# Mutating a minibinder against a Haloplanus thioredoxin family protein

The site on this thioredoxin family protein, from an unclassified Haloplanus, poses a mixed chemical problem. Small nonpolar residues, a leucine and a phenylalanine offer surface to bury, but among them lie acidic side chains and backbone groups that need either water or a polar partner. A binder, here a helical protein of 93 residues, has to accommodate both.

Target sequence: MTDTRTTDAPTPVRLDTAAALDRFVAAHDRALVEFYTAGCSACGAMEPVLGLVTEETGVPVAFVNPRGDPALIEDYDITRVPTLVVFEDGTPTDRLDDGFVGADRVVELLGYTDLL

Starting binder: SSELFRRLIEAIKSGDYEEVKRLIKEIYESGDINEFFRVAEERVDPPFIPYFGVLIEIFGSKNSKSRLRAQIRYLERHKDDEELIELLRRLLD

A model of the two together, with the target as the first chain:
Amino acid sequence: MTDTRTTDAPTPVRLDTAAALDRFVAAHDRALVEFYTAGCSACGAMEPVLGLVTEETGVPVAFVNPRGDPALIEDYDITRVPTLVVFEDGTPTDRLDDGFVGADRVVELLGYTDLL
Amino acid sequence: SSELFRRLIEAIKSGDYEEVKRLIKEIYESGDINEFFRVAEERVDPPFIPYFGVLIEIFGSKNSKSRLRAQIRYLERHKDDEELIELLRRLLD
């Protein structure tokens, strides 16, 4: 029987502080974070794509608006949105800031593993 | 251009799968999806921006029918955006 942890991987979450982001990435072996701003069409278009990515891979996804906490911009050097950052064991390991990308490219960024 | 957005919106509203696919491939093959979204910010009503993202992801992939089915399953499981789900179902048919 599958355990309840599969059903505990819900839709992507929104985080609005550096502290919340730190807790999120520390709570998961791998996580994918999209930095966005209001009014960014490519950022909004990415949301359903990342929903599919979390479904296909099991990797938790968070959306973070760095404008709410200046520490986020400085800590992660956010100069463009959308910016995708992969975290492993709480540490950023890869990033992609080329604008809108499809799910196949995001899965490649995640270093796709057989665990999924 | 502005005409491409109008044609795409009309095809979406009519459920014309082949026209949506053709128009999306034209956008994808133009090679500048970010320019498309940048222009769309000024030309297109907000409800269609996420729809364009989903459609570009689906019909820009090698396996668009399979991707379309996967996206429908995800949206249905998460009870998200019933209007988008209905559009995608019509495109599958």
């Amino acid at each position: 029987m599958t355990d309840t942890r599969t059903t505990d991987a819900p839709t992507p979450v929104r985080l609005d502080t550096a502290a919340a982001l730190d807790r999120f990435v520390a709570a998961h072996d791998r996580a994918l974070v999209e930095f966005y701003t209001a009014g960014c069409s490519a950022c909004g278009a990415m949301e359903p794509v990342l929903g599919l990515v979390t479904e296909e891979t099991g990797v938790p996804v968070a959306f973070v608006n760095p404008r709410g906490d200046p520490a986020l911009i400085e800590d992660y050097d956010i100069t463009r949105v959308p910016t995708l950052v992969v975290f492993e064991d709480g540490t950023p390991t890869d990033r992609l800031d080329d604008g809108f990308v499809g799910a196949d490219r995001v899965v490649e960024l995640l270093g796709y593993t057989d665990l999924l | 251009s502005s005409e491409l957005f109008r044609r795409l919106i009309e095809a979406i509203k009519s459920g014309d799968y082949e026209e949506v696919k053709r128009l999306i491939k034209e956008i994808y093959e133009s090679g500048d999806i970010n320019e498309f979204f940048r222009v769309a910010e000024e030309r297109v009503d907000p409800p269609f921006i996420p729809y364009f993202g989903v459609l570009i992801e689906i019909f820009g992939s090698k396996n668009s029918k399979s991707r379309l089915r996967a996206q429908i399953r995800y949206l249905e499981r998460h009870k998200d955006d019933e209007e988008l789900i209905e559009l995608l179902r019509r495109l599958l048919d």

All structures and binding effects described here are computed, not measured. Each variant is made from the best design so far, the incumbent, and compared with it.

## Variant 1: R67→M

For binding to the target, R67→M is predicted to be neutral. In helix 5 of the binder, R67 forms a salt bridge with target D104. Methionine gives that up and only grazes target L52, A103 and L116. An exposed salt bridge may be worth little, since both charges are also well served by water. The starting design remains the incumbent.

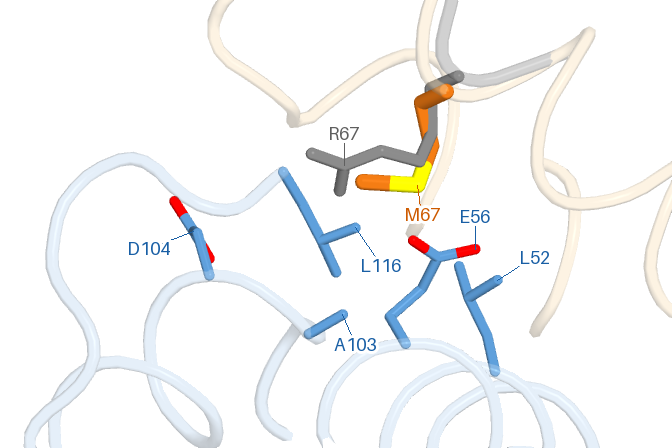
R67→M beside target L52, E56, A103, D104 and L116, with the old side chain gray, the new one orange and the target's residues blue. Dashes in these pictures mark polar contacts in a single prediction; a bond that most other predictions lack is treated as absent in the text.

## Variant 2: V54→I + E57→M + Y74→F

Once V54→I + E57→M + Y74→F is made, the modelled interaction is undermined. In the incumbent's helix 4, V54 rests on target P48 and E57 on V49, G102 and A103, while Y74 in helix 5 covers target G51 and E55. All three replacements are more hydrophobic, but the variant cannot be placed reliably on the target, so its contacts offer no explanation. It is set aside.

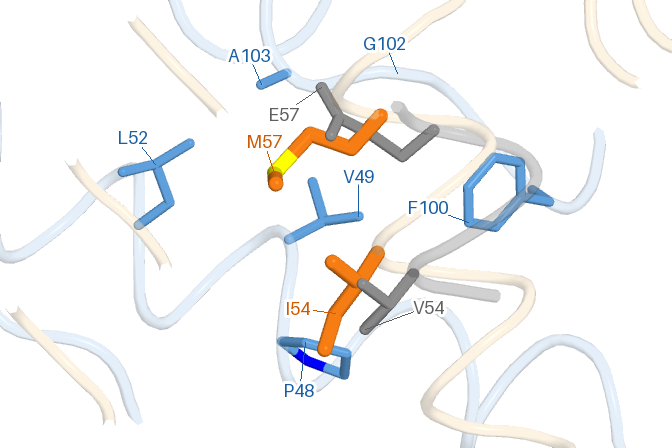
E57→M and V54→I with target P48, V49, L52, F100, G102 and A103.

## Variant 3: S30→E

Computed against the incumbent, S30→E is positive for binding. Neither serine nor glutamate at this helix 2 position keeps a lasting contact with the target, so the interface does not explain the gain. Glutamate favors helices more than serine does, which might steady the binder. The mutation is carried forward.

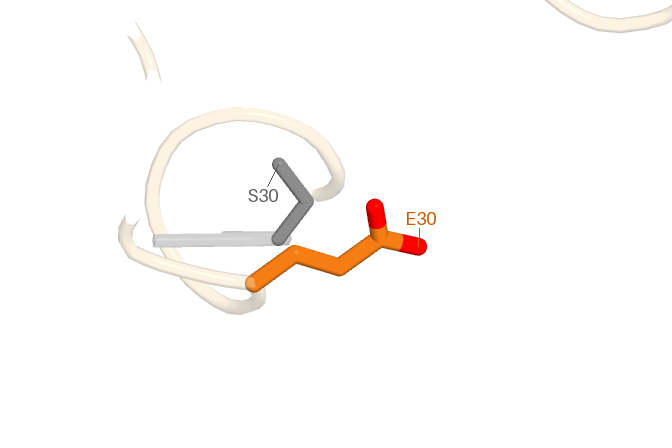
S30→E, with no target residue near enough to be drawn.

## Variant 4: G53→Q + E57→A + S66→R

If G53→Q + E57→A + S66→R is engineered into this binder, the target is expected to find it a tighter partner. In helix 4, G53 only skims target A45 and F100, whereas glutamine lies along G44 and A45 and hydrogen-bonds to the backbone of S41. Binder E57 loses its contacts with target G102 and A103, including a backbone hydrogen bond, and the smaller alanine settles against P48 and V49. In helix 5, R66 reaches target L116, where serine had no regular partner.

The binder also repositions. Its Y28 meets target F100 and its R67 pairs with target E56, while the binder-to-target contacts N34–D98, F37–F100 and I49–S41 disappear. Adding bulk at one point of helix 4 and removing it a turn later may seat the helix better, though no single mutation can be credited. All three are kept.

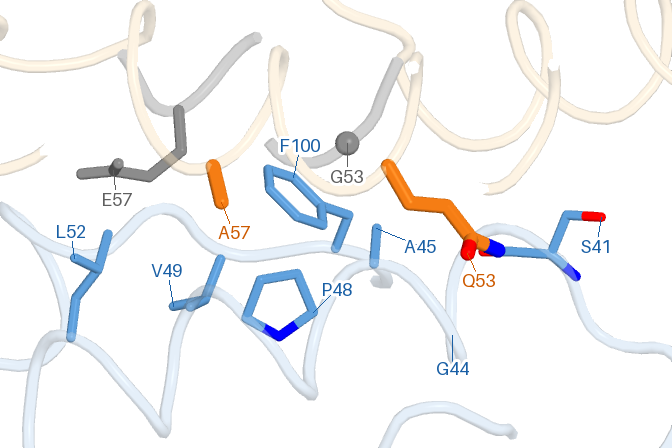
E57→A and G53→Q with target S41, G44, A45, P48, V49, L52 and F100.

## Variant 5: I56→Y + S61→N + K62→L

For binding, I56→Y + S61→N + K62→L is predicted to be strongly detrimental. Binder I56, in helix 4, leans on target F100, and tyrosine extends that contact to S41, A42 and A45. In the following loop, residue 61 trades a light touch on target D104 for equally light ones on L52 and A103, and residue 62 loses its backbone hydrogen bond to D104.

The binder moves, bringing its Q71 against target P48 and L52 but separating Y28, V54 and A57 from target F100, P48 and V49, respectively. The large ring may displace helix 4, or the loop may have lost an anchor. The incumbent stands.

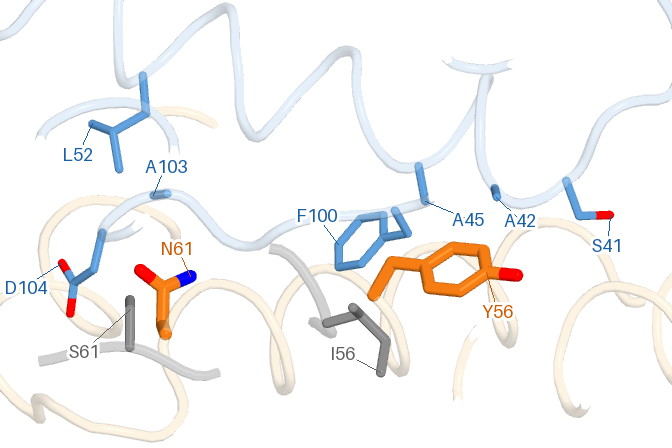
I56→Y and S61→N with target S41, A42, A45, L52, F100, A103 and D104.

## Variant 6: Q53→S

Once Q53→S is made, the predicted interaction is severely undermined, and no trustworthy binding arrangement emerges. Serine is polar too, but probably too short to cover target G44 and A45 and reach the S41 backbone as glutamine does. This single mutation supports a real role for binder Q53, which stays.

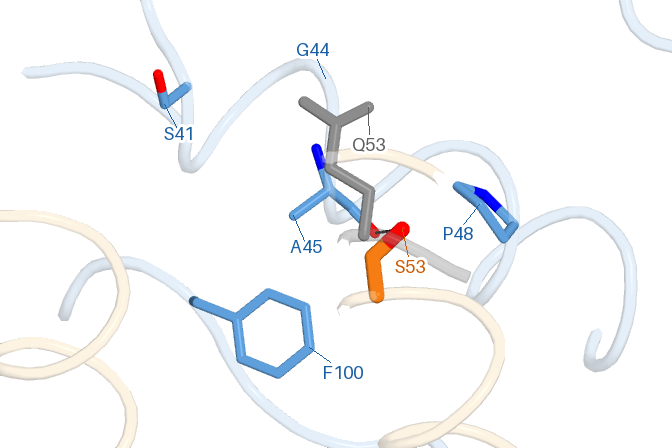
Q53→S with target S41, G44, A45, P48 and F100.

## Variant 7: E83→D

Computed against the incumbent, E83→D is flat for binding. The mutation shortens a side chain in binder helix 6 while preserving its charge, and neither form engages the target consistently. It is not carried forward.

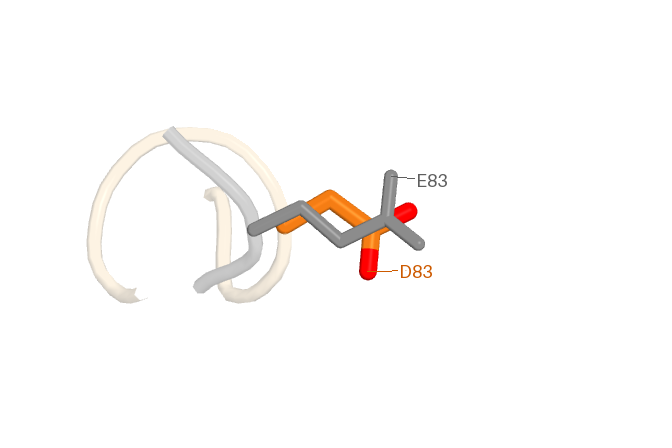
E83→D, with no target residue close enough to show.

## Variant 8: E41→T + R66→L + H78→Y

With E41→T + R66→L + H78→Y engineered in, the target is expected to find this binder a much looser partner. Binder E41, in helix 3, hydrogen-bonds to both the side chain and backbone of target S41, which threonine scarcely reaches. In helix 5, leucine loses the contact R66 made with target L116, while tyrosine at 78 sits more firmly on target T11 than histidine did. The lost hydrogen bonds are a plausible cause, although the mutations are not separated. None is kept.

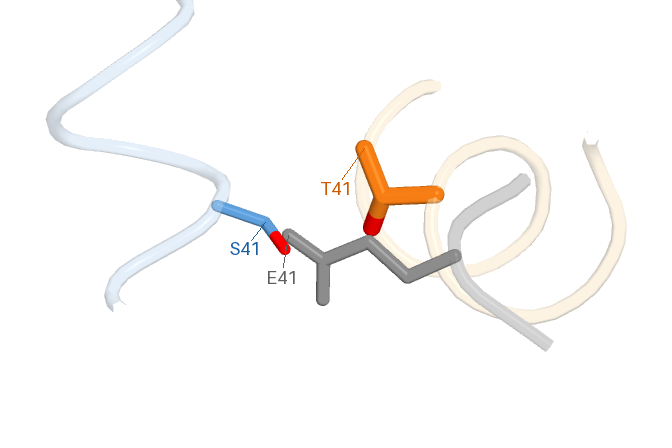
E41→T beside target S41, with the old binder superimposed on the new pose.

## Variant 9: R67→M

For binding, R67→M is predicted to be beneficial in the present incumbent. Here binder R67 lies against target L52 and forms salt bridges with E56 and D104. Methionine gives up the charge pairing but fits against L52 and E56. Elsewhere, binder S61 gains a hydrogen bond to target D104, and binder N34 closes onto target A42.

The same mutation was neutral in variant 1. Since the repositioning in variant 4, this position lies against target L52, which may suit a flexible nonpolar side chain. A mutation can therefore be worth retesting after its surroundings change. This variant becomes the incumbent.

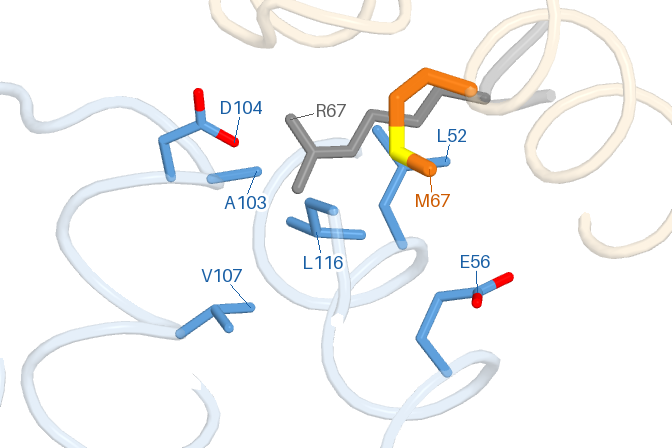
R67→M with target L52, E56, A103, D104, V107 and L116.

## Variant 10: I33→L + A70→N + Y74→I

Once I33→L + A70→N + Y74→I is made, the modelled interaction is greatly weakened. Leucine in helix 3 preserves the contact of I33 with target F100. In helix 5, A70 brushes target L52 and Y74 brushes P12 and E55. Their replacements remain peripheral, with N70 near G51, L52 and E55, and I74 near P12, E47 and G51.

Binder F37 and A57 gain contact with target F100, and Q53 with S41, but the binder-to-target contacts Y28–F100 and N34–A42 and an E41–S41 hydrogen bond are lost. The new packing apparently fails to compensate, and the incumbent holds.

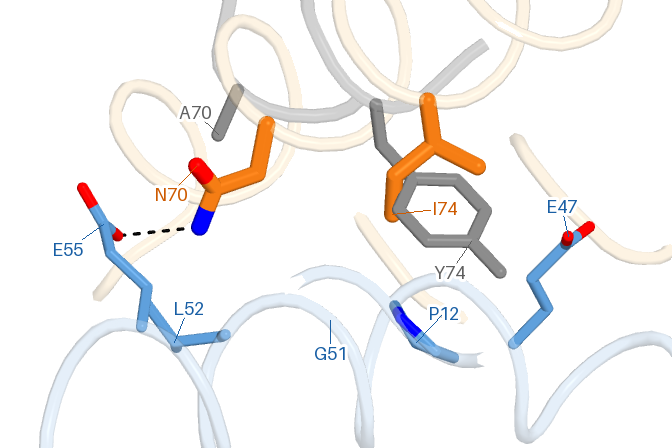
Y74→I and A70→N with target P12, E47, G51, L52 and E55, the old binder overlaid on the new pose.

## Variant 11: I56→V + G60→A + S61→Q

Computed against the incumbent, I56→V + G60→A + S61→Q is negative for binding. Valine still touches target F100, and A60, at the end of helix 4, joins it there, whereas glycine only bordered A103 and D104. Residue 61 exchanges its hydrogen bond to target D104 for one to the A103 backbone.

As the binder shifts, its N34 leaves target A42 for D98 and G99, and its F37 meets F100. Hydrogen bonds from binder K62 to target D104 and from binder E41 to target S41 also break, which may outweigh the added nonpolar contact. The variant is dropped.

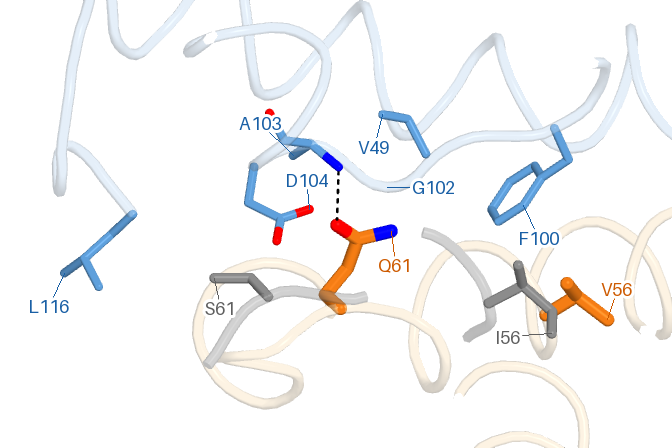
S61→Q and I56→V with target V49, F100, G102, A103, D104 and L116.

## Variant 12: I56→V

If I56→V alone is engineered into the binder, the target is predicted to find it a far looser partner. Valine still meets target F100, yet binder N34 loses target A42. One carbon fewer may leave the packing slack, though the contacts explain little of so large a drop. The penalty exceeds that of variant 11, suggesting that these mutations do not simply add. I56 stays.

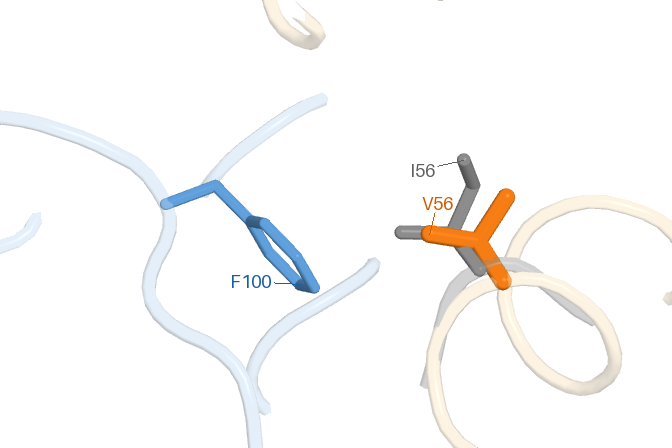
I56→V beside target F100.

## Variant 13: Q71→A

For binding, Q71→A is predicted to be highly detrimental. Binder Q71, in helix 5, only brushes target P48 and L52. Alanine retains just the faint L52 contact, and binder N34 again parts from target A42. These small differences hardly account for the result, so a lightly touching residue is not necessarily dispensable. Q71 is retained.

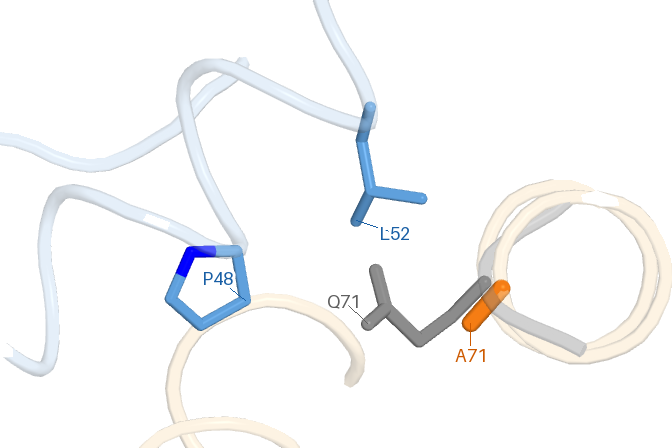
Q71→A with target P48 and L52.

## Variant 14: S61→Q

Once S61→Q is made on its own, the computed interaction is sharply undermined. Glutamine rests against target A103 instead of hydrogen-bonding to D104, and the binder's K62 backbone bond to D104 and N34 contact with A42 both vanish. Short serine probably lets the loop approach the aspartate closely. Consistent with this, the K62 bond is also lost in both other variants that enlarge residue 61. The incumbent is unchanged.

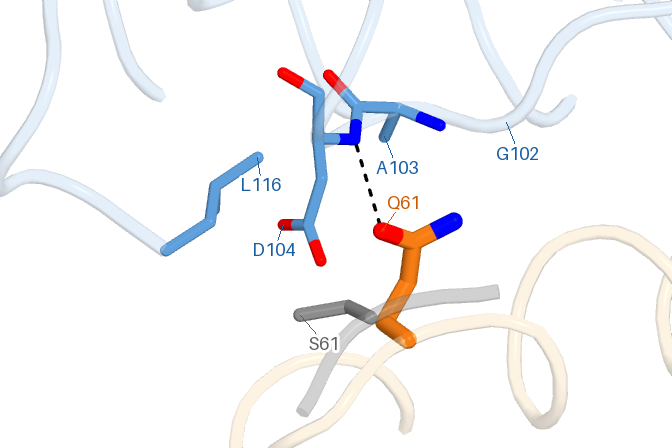
S61→Q with target G102, A103, D104 and L116.

## Variant 15: E41→D

Computed against the incumbent, E41→D is negative for binding. Aspartate still hydrogen-bonds to the side chain of target S41, but loses the backbone bond and close packing, even as binder Q71 gains contact with target P48. Since the charge is unchanged, reach is the likely issue, as it may have been for threonine in variant 8. E41 stays.

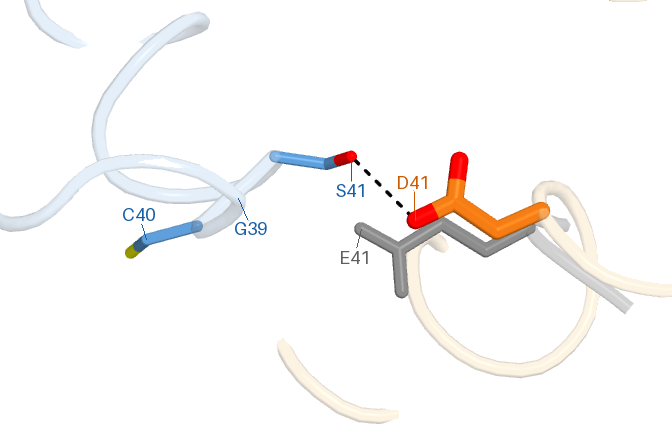
E41→D with target G39, C40 and S41.

## Variant 16: Q71→I

With Q71→I engineered in, the target is expected to find the binder a much looser partner. Isoleucine presses against target L52 more fully than glutamine, and binder A70, Q53 and R66 gain contact with target L52, S41 and L116, respectively. However, the binder-to-target contacts N34–A42, A57–P48 and S61–D104 are lost. Since alanine also fares poorly, glutamine's particular shape or polarity may help keep the helices aligned. The mutation is not kept.

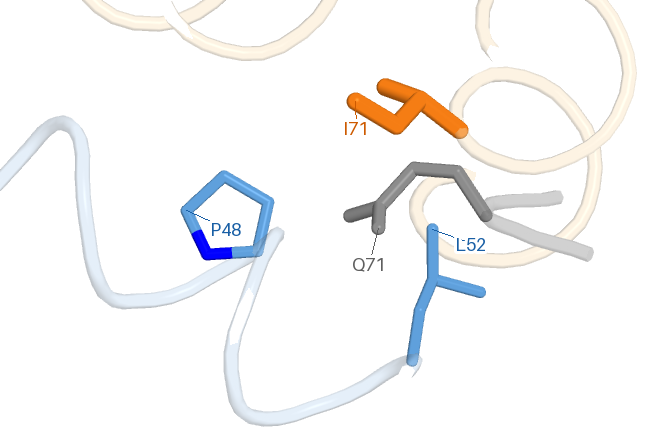
Q71→I with target P48 and L52.

## What this target wants from a binder

The best design overall is variant 9, carrying S30→E + G53→Q + E57→A + S66→R + R67→M. It is predicted to bind far better than the start, with a confidently modelled interface.

Final binder: SSELFRRLIEAIKSGDYEEVKRLIKEIYEEGDINEFFRVAEERVDPPFIPYFQVLIAIFGSKNSKRMLRAQIRYLERHKDDEELIELLRRLLD

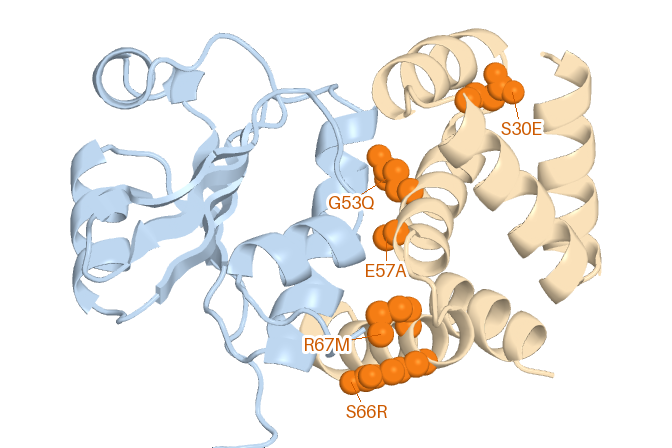
The whole final complex, with the target pale blue, the binder pale orange and side chains that differ from the start as orange spheres.

The predictions favor closely fitted packing across the target's nonpolar surface. Binder Y28, I33 and I56 gather around target F100, with isoleucine preferred over valine at 56. Binder N34 and F37 cover target A42, with N34 also bonding to the F100 backbone. Small V54 and A57 lie over target P48, and flexible M67 meets L52.

They also favor polar side chains of the appropriate length: long ones at binder E41 and Q53 to reach target S41, and a short serine at 61, which joins the K62 backbone in holding target D104. Around the edge, binder R66, R77 and K79 pair with target E56, E55 and E47, respectively, though none is tested alone. Binder E30 and Q71 are preferred for reasons the contacts leave unclear.

The changes to avoid, by these predictions, are shortening binder residues 41, 53 or 56, enlarging 61, and replacing Q71 with alanine or isoleucine. Extra hydrophobic contact appears to be a poor trade when it costs the hydrogen bonds to target S41 or D104.